The target is a DinB-like domain-containing protein from Bacteroidota.

Target sequence: MYLKEPIVNLFAQLSELLKALTDDQFIKQIPIMSSATIGQHMRHIIEFYLALDQGYISGEVNYDQRKRDHAIETDRYFAIAKLQQIAASIEKPNHQLLLAANYTIANNDEFTVPSSYYRELVYNLEHTVHHMALIRIAVAEFSSISLPIDFGLAISTLKYRNECAQ

Starting nanobody, numbered sequentially: QVQLQESGGGLVQPGGSLRLSCAASGSISTFFLMGWYRQAPGKQRELVAAIFDDGNTYYADSVKGRFTISRDNAKNTVYLQMNSLKPEDTAVYYCTALDLSRYQGYWGQGTQVTVSS

Backbone model:
């Protein structure tokens, strides 16, 4: 499966960071991120993948109606365990899915669009990269923790850098 | 090569107890996490309990107060004591271990636990 390695590499980066953080740093509100915490960003990443995994079983994914587990945002070790859970089940055959969403404030009507498991994995990969960019800002704000130079970089960005460094 | 082998599953009546064991062979590494996940037919694999290299533990809400996880680092073995078992605990239970330094996760083949009268 082509998508497993890039996703698992990001999970490795996240897990190493979470092990290096303190409990207080994991839940510290960061003003530049509208007082969000690293734990909240981790919960968002993890819950989206878990919603997709459930949607693989049911045939429909709705990230707005995902199950919420606030222990993920307050317990960094639990977050690492959840990342491992996701990594273990991520390699599956491609499968047609419906993506359900409600973009209208005025009503509760959902709409659906055709999607697939691999299409949603690509979305979740980019969603992970987005949150990791915000996490990088948070780490720089309050700690001297050294992040790898490629922390949260998309594979396409790394390939571009390699080609330009010649 | 690291292999995980579960044992101790079986059939038990509601209110009964089982003790699951999982031994890791083929590794001298200390695992960051050892734990138990379970999967019922048609459901996601869910985390049941985990024990970390610093002794911290996690339990799912559905098993708190009934299940106890422990590990023996000398034997690279994790245990799950399951008390006051309910029909809802029926699942295949998978042992897992995570070597965080290489981000290498291992999984057992699973052991069936059935709670039925």
């Amino acid at each position: 499966m082509y998508l497993k390695e890039p996703i698992v590499n990001l999970f490795a980066q996240l897990s190493e960071l979470l092990k290096a953080l303190t409990d207080d740093q994991f839940i510290k509100q960061i003003p530049i991120m509208s007082s969000a915490t690293i734990g909240q960003h981790m919960r968002h990443i993890i819950e989206f993948y878990l919603a997709l995994d459930q949607g693989y079983i049911s045939g429909e994914v709705n990230y707005d109606q995902r199950k919420r587990d606030h222990a993920i945002e307050t317990d960094r070790y639990f977050a690492i365990a959840k990342l491992q859970q996701i990594a273990a089940s991520i390699e599956k055959p491609n499968h047609q899915l419906l993506l359900a969403a409600n973009y209208t404030i005025a009503n509760n009507d959902e709409f659906t669009v055709p999607s697939s498991y691999y299409r949603e994995l690509v979305y979740n990969l980019e969603h992970t990269v987005h949150h990791m960019a915000l996490i990088r800002i948070a780490v720089a704000e309050f700690s001297s923790i050294s992040l790898p130079i490629d922390f949260g970089l998309a594979i396409s960005t790394l390939k571009y850098r390699n080609e330009c460094a010649q | 090569q690291v292999q995980l082998q579960e044992s101790g599953g079986g059939l038990v009546q509601p209110g009964g107890s089982l003790r699951l064991s999982c031994a890791a062979s083929g590794s001298i590494s200390t695992f960051f996490l050892m734990g138990w996940y379970r999967q019922a037919p048609g459901k996601q694999r869910e985390l049941v309990a985990a024990i970390f290299d610093d002794g911290n533990t996690y339990y799912a809400d559905s098993v708190k107060g009934r299940f106890t996880i422990s590990r023996d680092n000398a034997k690279n073995t994790v245990y799950l004591q399951m008390n006051s078992l309910k029909p809802e605990d029926t699942a295949v239970y998978y042992c897992t271990a995570l070597d965080l330094s290489r981000y290498q996760g291992y999984w057992g083949q699973g052991t069936q636990v059935t709670v039925s009268s």

All structures and shifts in binding described here are computed, and none has been checked by experiment.

What happens with binder replacements D54->Y and Y58->F, where D54 hydrogen-bonds to target Y77 and Y58 rests against target F78?

Prediction: The modelled interaction gets much weaker, and no reliable pose emerges. Losing the aspartate's hydrogen bond may contribute, but the two effects cannot be separated.

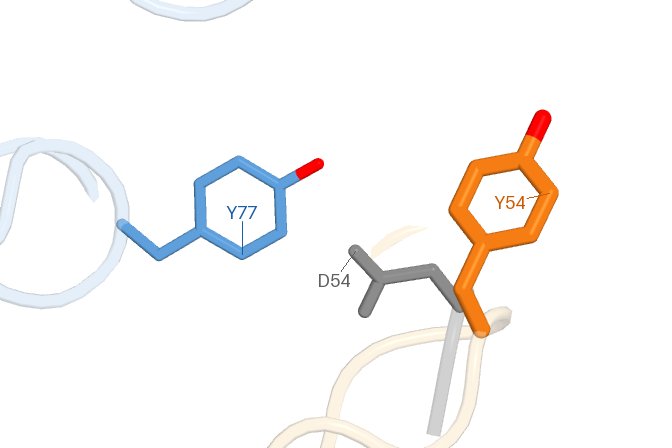
D54->Y overlaid on the earlier pose near target Y77, with the old side chain gray, the new one orange and the target blue. Only one of the repeated predictions is pictured each time, with dashes for its possible hydrogen bonds; the text counts only contacts that most of the models share.

Binder L98 lies against target Q84. What does L98->Y do?

Prediction: It greatly impairs binding and leaves the pose uncertain. The tyrosine ring may be too bulky for this spot.

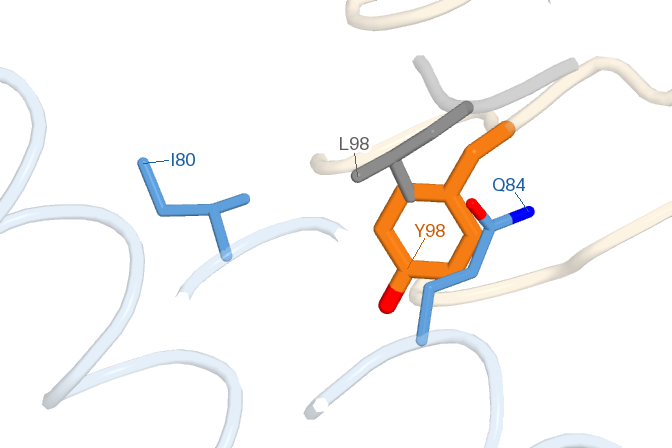
L98->Y near target I80 and Q84.

How about Y58->L with G105->R, where the tyrosine contacts target F78 and the glycine grazes target Q84?

Prediction: The modelled interaction is far weaker, with no dependable pose to explain why. The starting nanobody remains the working design.

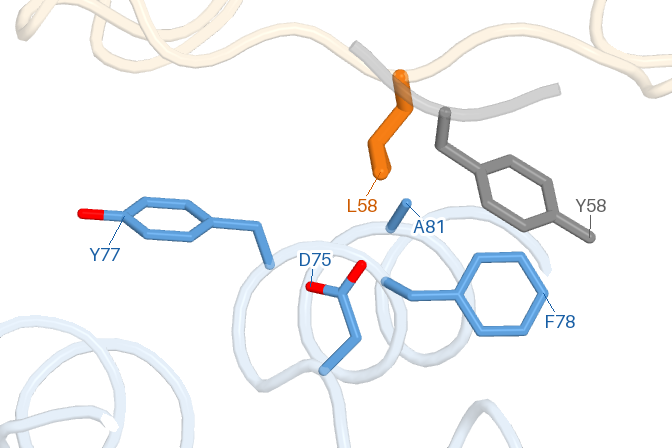
Y58->L beside target Y77 and F78.

What if Y58->L, next to target F78, is paired with N56->K, whose asparagine touches target Y77?

Prediction: The modelled interaction gets much stronger, and this becomes the working design. K56 keeps the Y77 contact, while L58 meets both Y77 and F78, plausibly a good fit for a branched, nonpolar side chain. Neither replacement earns sole credit, but the previous design's loss now points toward G105->R.

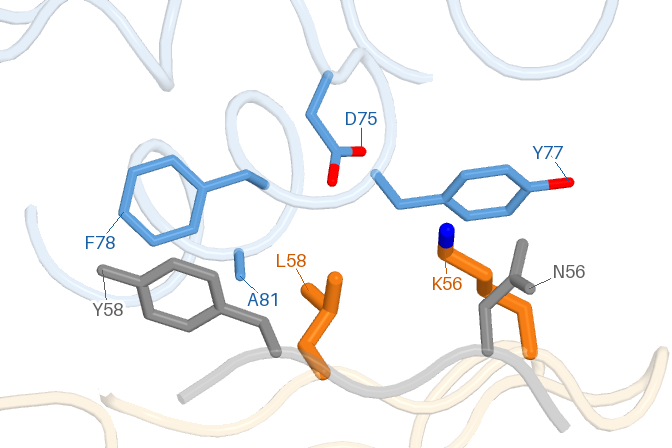
Y58->L and N56->K with target D75, Y77 and F78.

Binder L33 sits against target A81. How does L33->S fare?

Prediction: Binding is expected to be severely impaired. Serine only brushes target Q84, and is probably too small and polar to replace leucine's packing.

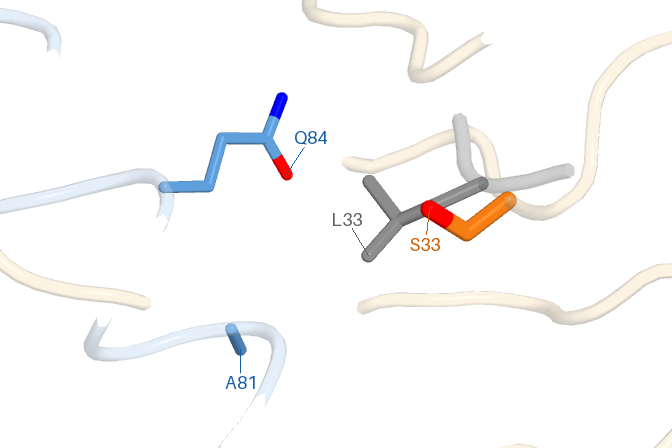
L33->S near target A81 and Q84.

What comes of T57->I, at a CDR2 position with no lasting target contact?

Prediction: It improves binding and joins the working design. Isoleucine makes no lasting contact either, though binder D53 regains the salt bridge to target K19 seen at the start. The effect may be indirect, through the loop's shape.

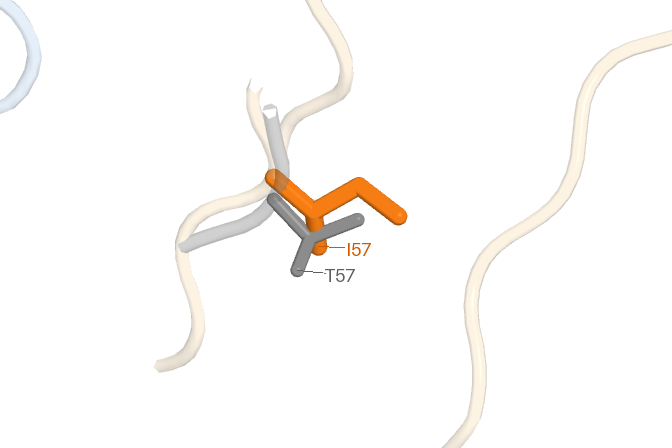
T57->I, with no target residue close enough to draw.

Binder K56 leans on target Y77. What follows from K56->W?

Prediction: The modelled interaction weakens. Tryptophan still touches Y77, so the contacts do not explain the loss.

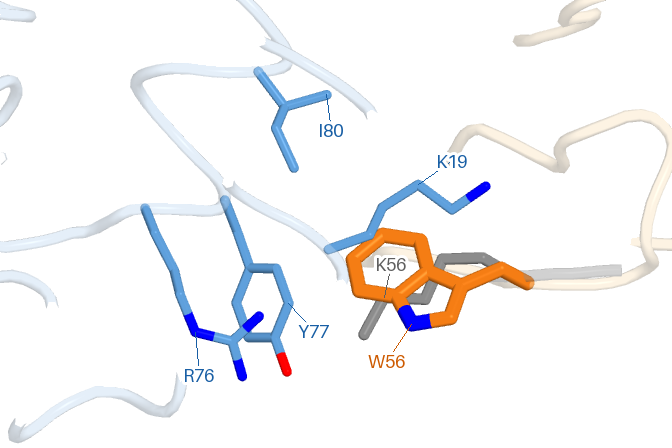
K56->W near target R76 and Y77, with the old binder overlaid on the new pose.

And K56->S, at that same contact with target Y77?

Prediction: The modelled interaction weakens sharply, although serine also reaches Y77. With both a larger and a smaller residue falling short, lysine's charge or flexibility may be what counts, perhaps because target D75 is nearby.

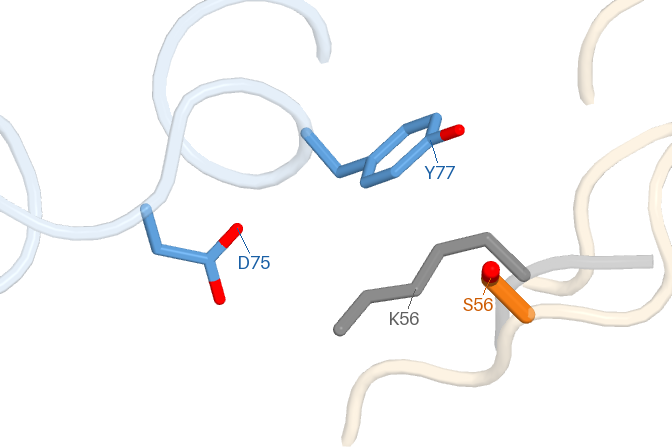
K56->S beside target D75 and Y77.

Binder F52 contacts target Y77 and I80, and binder Y103 contacts target A12. What do F52->W and Y103->V do together?

Prediction: They greatly impair binding, and the complex cannot be modelled with confidence. Crowding at 52 or lost reach at 103 could be responsible.

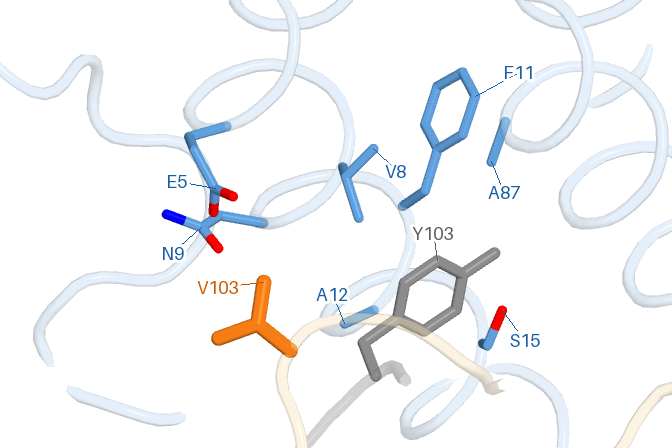
Y103->V near target V8, F11, A12 and S15.

What about D54->T with L58->W, where the aspartate touches and hydrogen-bonds to target Y77 and the leucine spans target Y77 and F78?

Prediction: This design has a weaker modelled interaction. T54 touches Y77 without the hydrogen bond, and W58 keeps only F78. These losses may outweigh a new salt bridge from binder K56 to target D75.

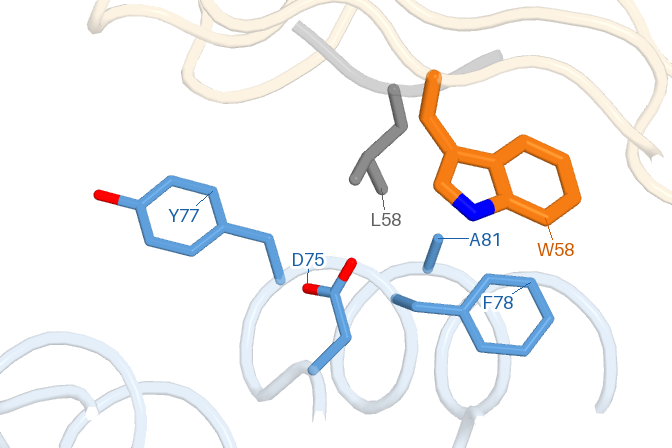
L58->W beside target Y77 and F78.

In CDR3, S101 grazes target E16 and Y103 rests on target A12. What is the effect of S101->G with Y103->R?

Prediction: The pair improves binding, and both enter the working design. R103 keeps the A12 contact, hydrogen-bonds to target N9 and forms salt bridges with target E16 and D150, while G101 makes no stable contact. A positive charge facing this acidic patch is the likely reason, though glycine may also help.

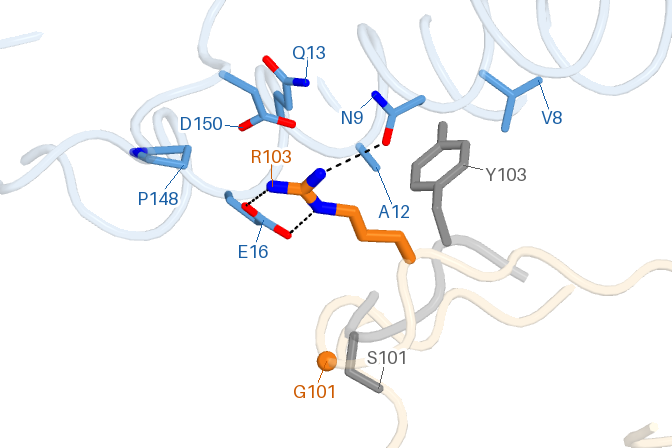
Y103->R and S101->G with target N9, A12, E16 and D150.

How does the design respond to F52->V and R103->S, where the phenylalanine meets target Y77 and I80, and the arginine engages target N9, A12, E16 and D150?

Prediction: The modelled interaction gets weaker. V52 retains only Y77, and S103 just skims A12, without arginine's polar bonds. Both side chains may be too short.

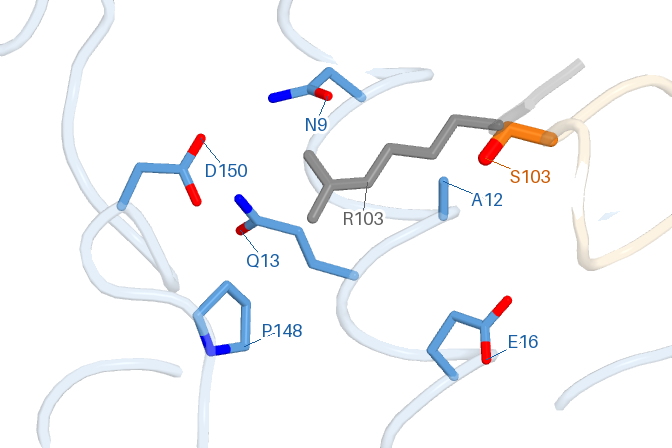
R103->S near target N9, A12, E16 and D150.

Binder L100 lies along target S15, E16 and K19, while binder Y106 brushes target Q84. What results from L100->S and Y106->D?

Prediction: Together they impair binding. S100 hydrogen-bonds to K19, D106 has no steady partner, and binder R103 loses its salt bridge to E16. The new bond may not make up for leucine's broader packing.

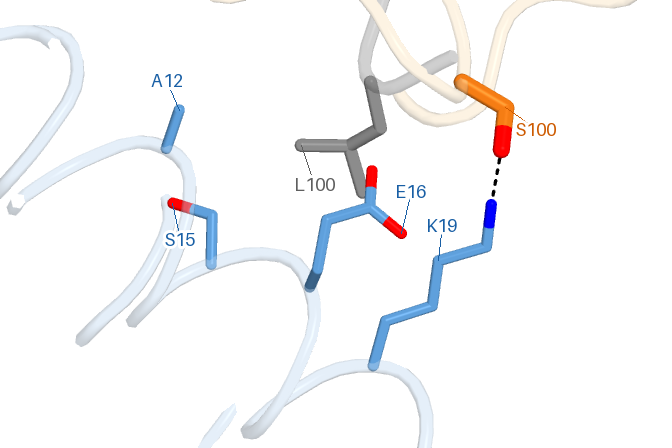
L100->S beside target S15, E16 and K19.

What if F32->G accompanies L98->F, given that F32 contacts target K19 and I80, and L98 now only skims target S15, I80 and Q84?

Prediction: A much weaker modelled interaction results. G32 hardly reaches K19, F98 presses on target A12 and Q84, and binder A97 loses its backbone hydrogen bond to Q84. As with L98->Y, a ring may fit poorly, though glycine could also loosen CDR1.

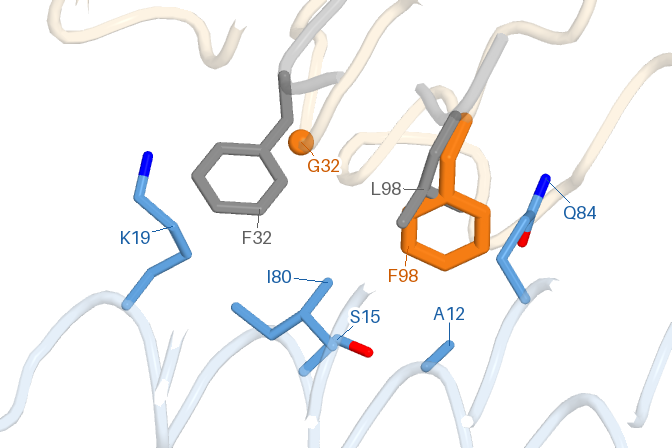
L98->F and F32->G with target A12, K19, I80 and Q84.

Binder L33 now lightly touches target I80 and A81, and binder L58 covers target Y77 and F78. How do L33->A and L58->Y fare?

Prediction: They impair binding heavily, leaving no trustworthy pose. Either could matter, since one shrinks position 33 again and the other undoes part of an earlier favorable pair.

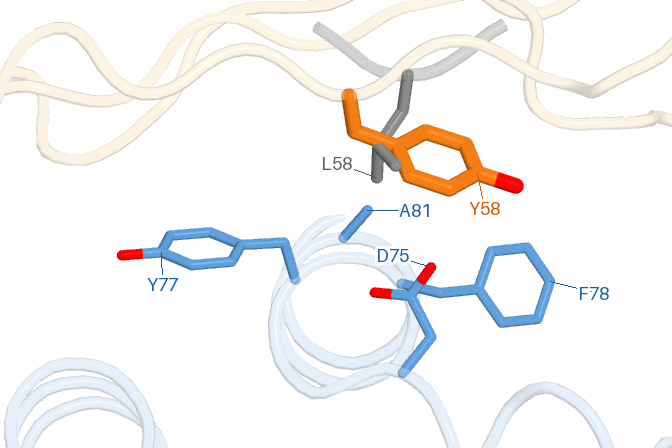
L58->Y near target Y77, F78 and A81.

What does F32->K do alone, replacing the ring that lies against target K19 and I80?

Prediction: Binding is essentially unchanged, and the working design keeps F32. Lysine only grazes K19, while binder D54 gains a salt bridge to K19 and binder R103 loses its bridge to target E16. The ring seems dispensable, which casts more suspicion on L98->F in the earlier pair.

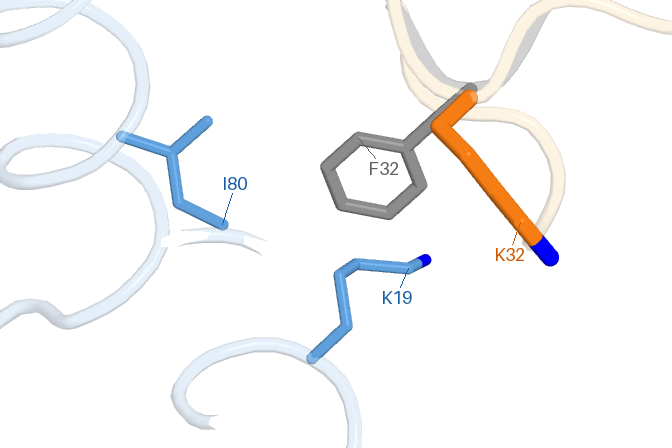
F32->K beside target K19 and I80.

Binder K56 touches target Y77, and binder L58 touches target Y77 and F78. What happens with K56->I and L58->F?

Prediction: The modelled interaction becomes far weaker. I56 still meets Y77, but F58 contacts only F78. The missing charge and the narrower packing may both contribute.

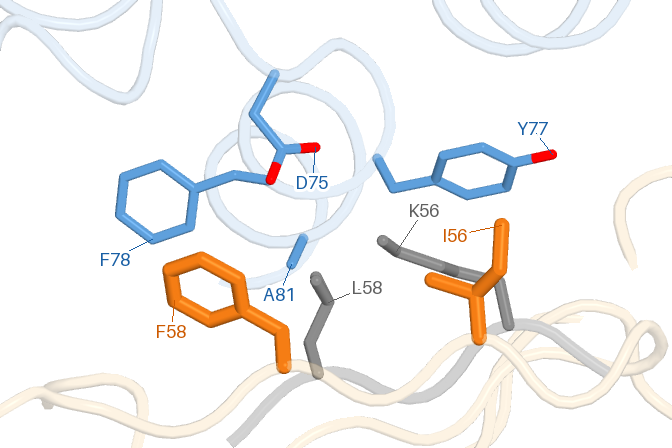
L58->F and K56->I with target D75, Y77 and F78.

The best design overall carries N56->K, T57->I, Y58->L, S101->G and Y103->R. It has a confidently modelled interface and is predicted to bind much more strongly than the start.

Final sequence: QVQLQESGGGLVQPGGSLRLSCAASGSISTFFLMGWYRQAPGKQRELVAAIFDDGKILYADSVKGRFTISRDNAKNTVYLQMNSLKPEDTAVYYCTALDLGRRQGYWGQGTQVTVSS

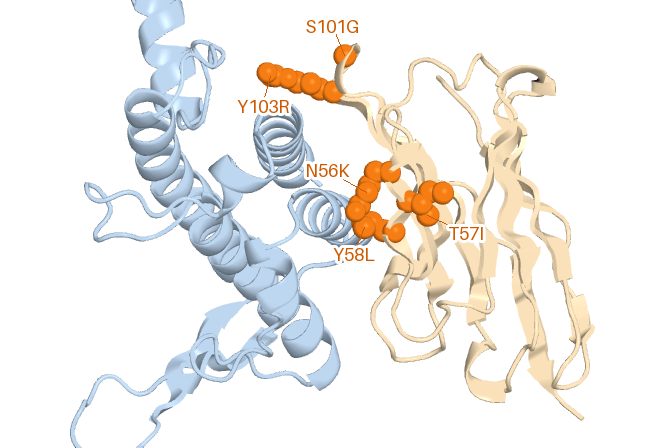
The final complex, with the target pale blue, the binder pale orange and the replaced side chains as orange spheres.

What does this target want from a binder?

Around target Y77 and F78, the predictions favor a CDR2 with phenylalanine at 52, a hydrogen-bonding aspartate at 54, lysine at 56 and leucine at 58, supported by isoleucine at 57. They also favor complementary charges, with binder D53 facing target K19 and binder R103, introduced alongside G101, facing target E16 and D150. Binder L100 adds packing nearby.

Binder Y37, Q44, R45, L47, T96, A97 and W107 supply further packing and hydrogen bonds, largely around target A81, Q84 and Q85, but no design tests replacements there.

The predictions argue against small residues at binder position 33, aromatic rings at 98 and giving up lysine at 56. Rings at 58, arginine at 105 and short side chains at 100 or 103 also look unfavorable, though that evidence comes only from paired replacements.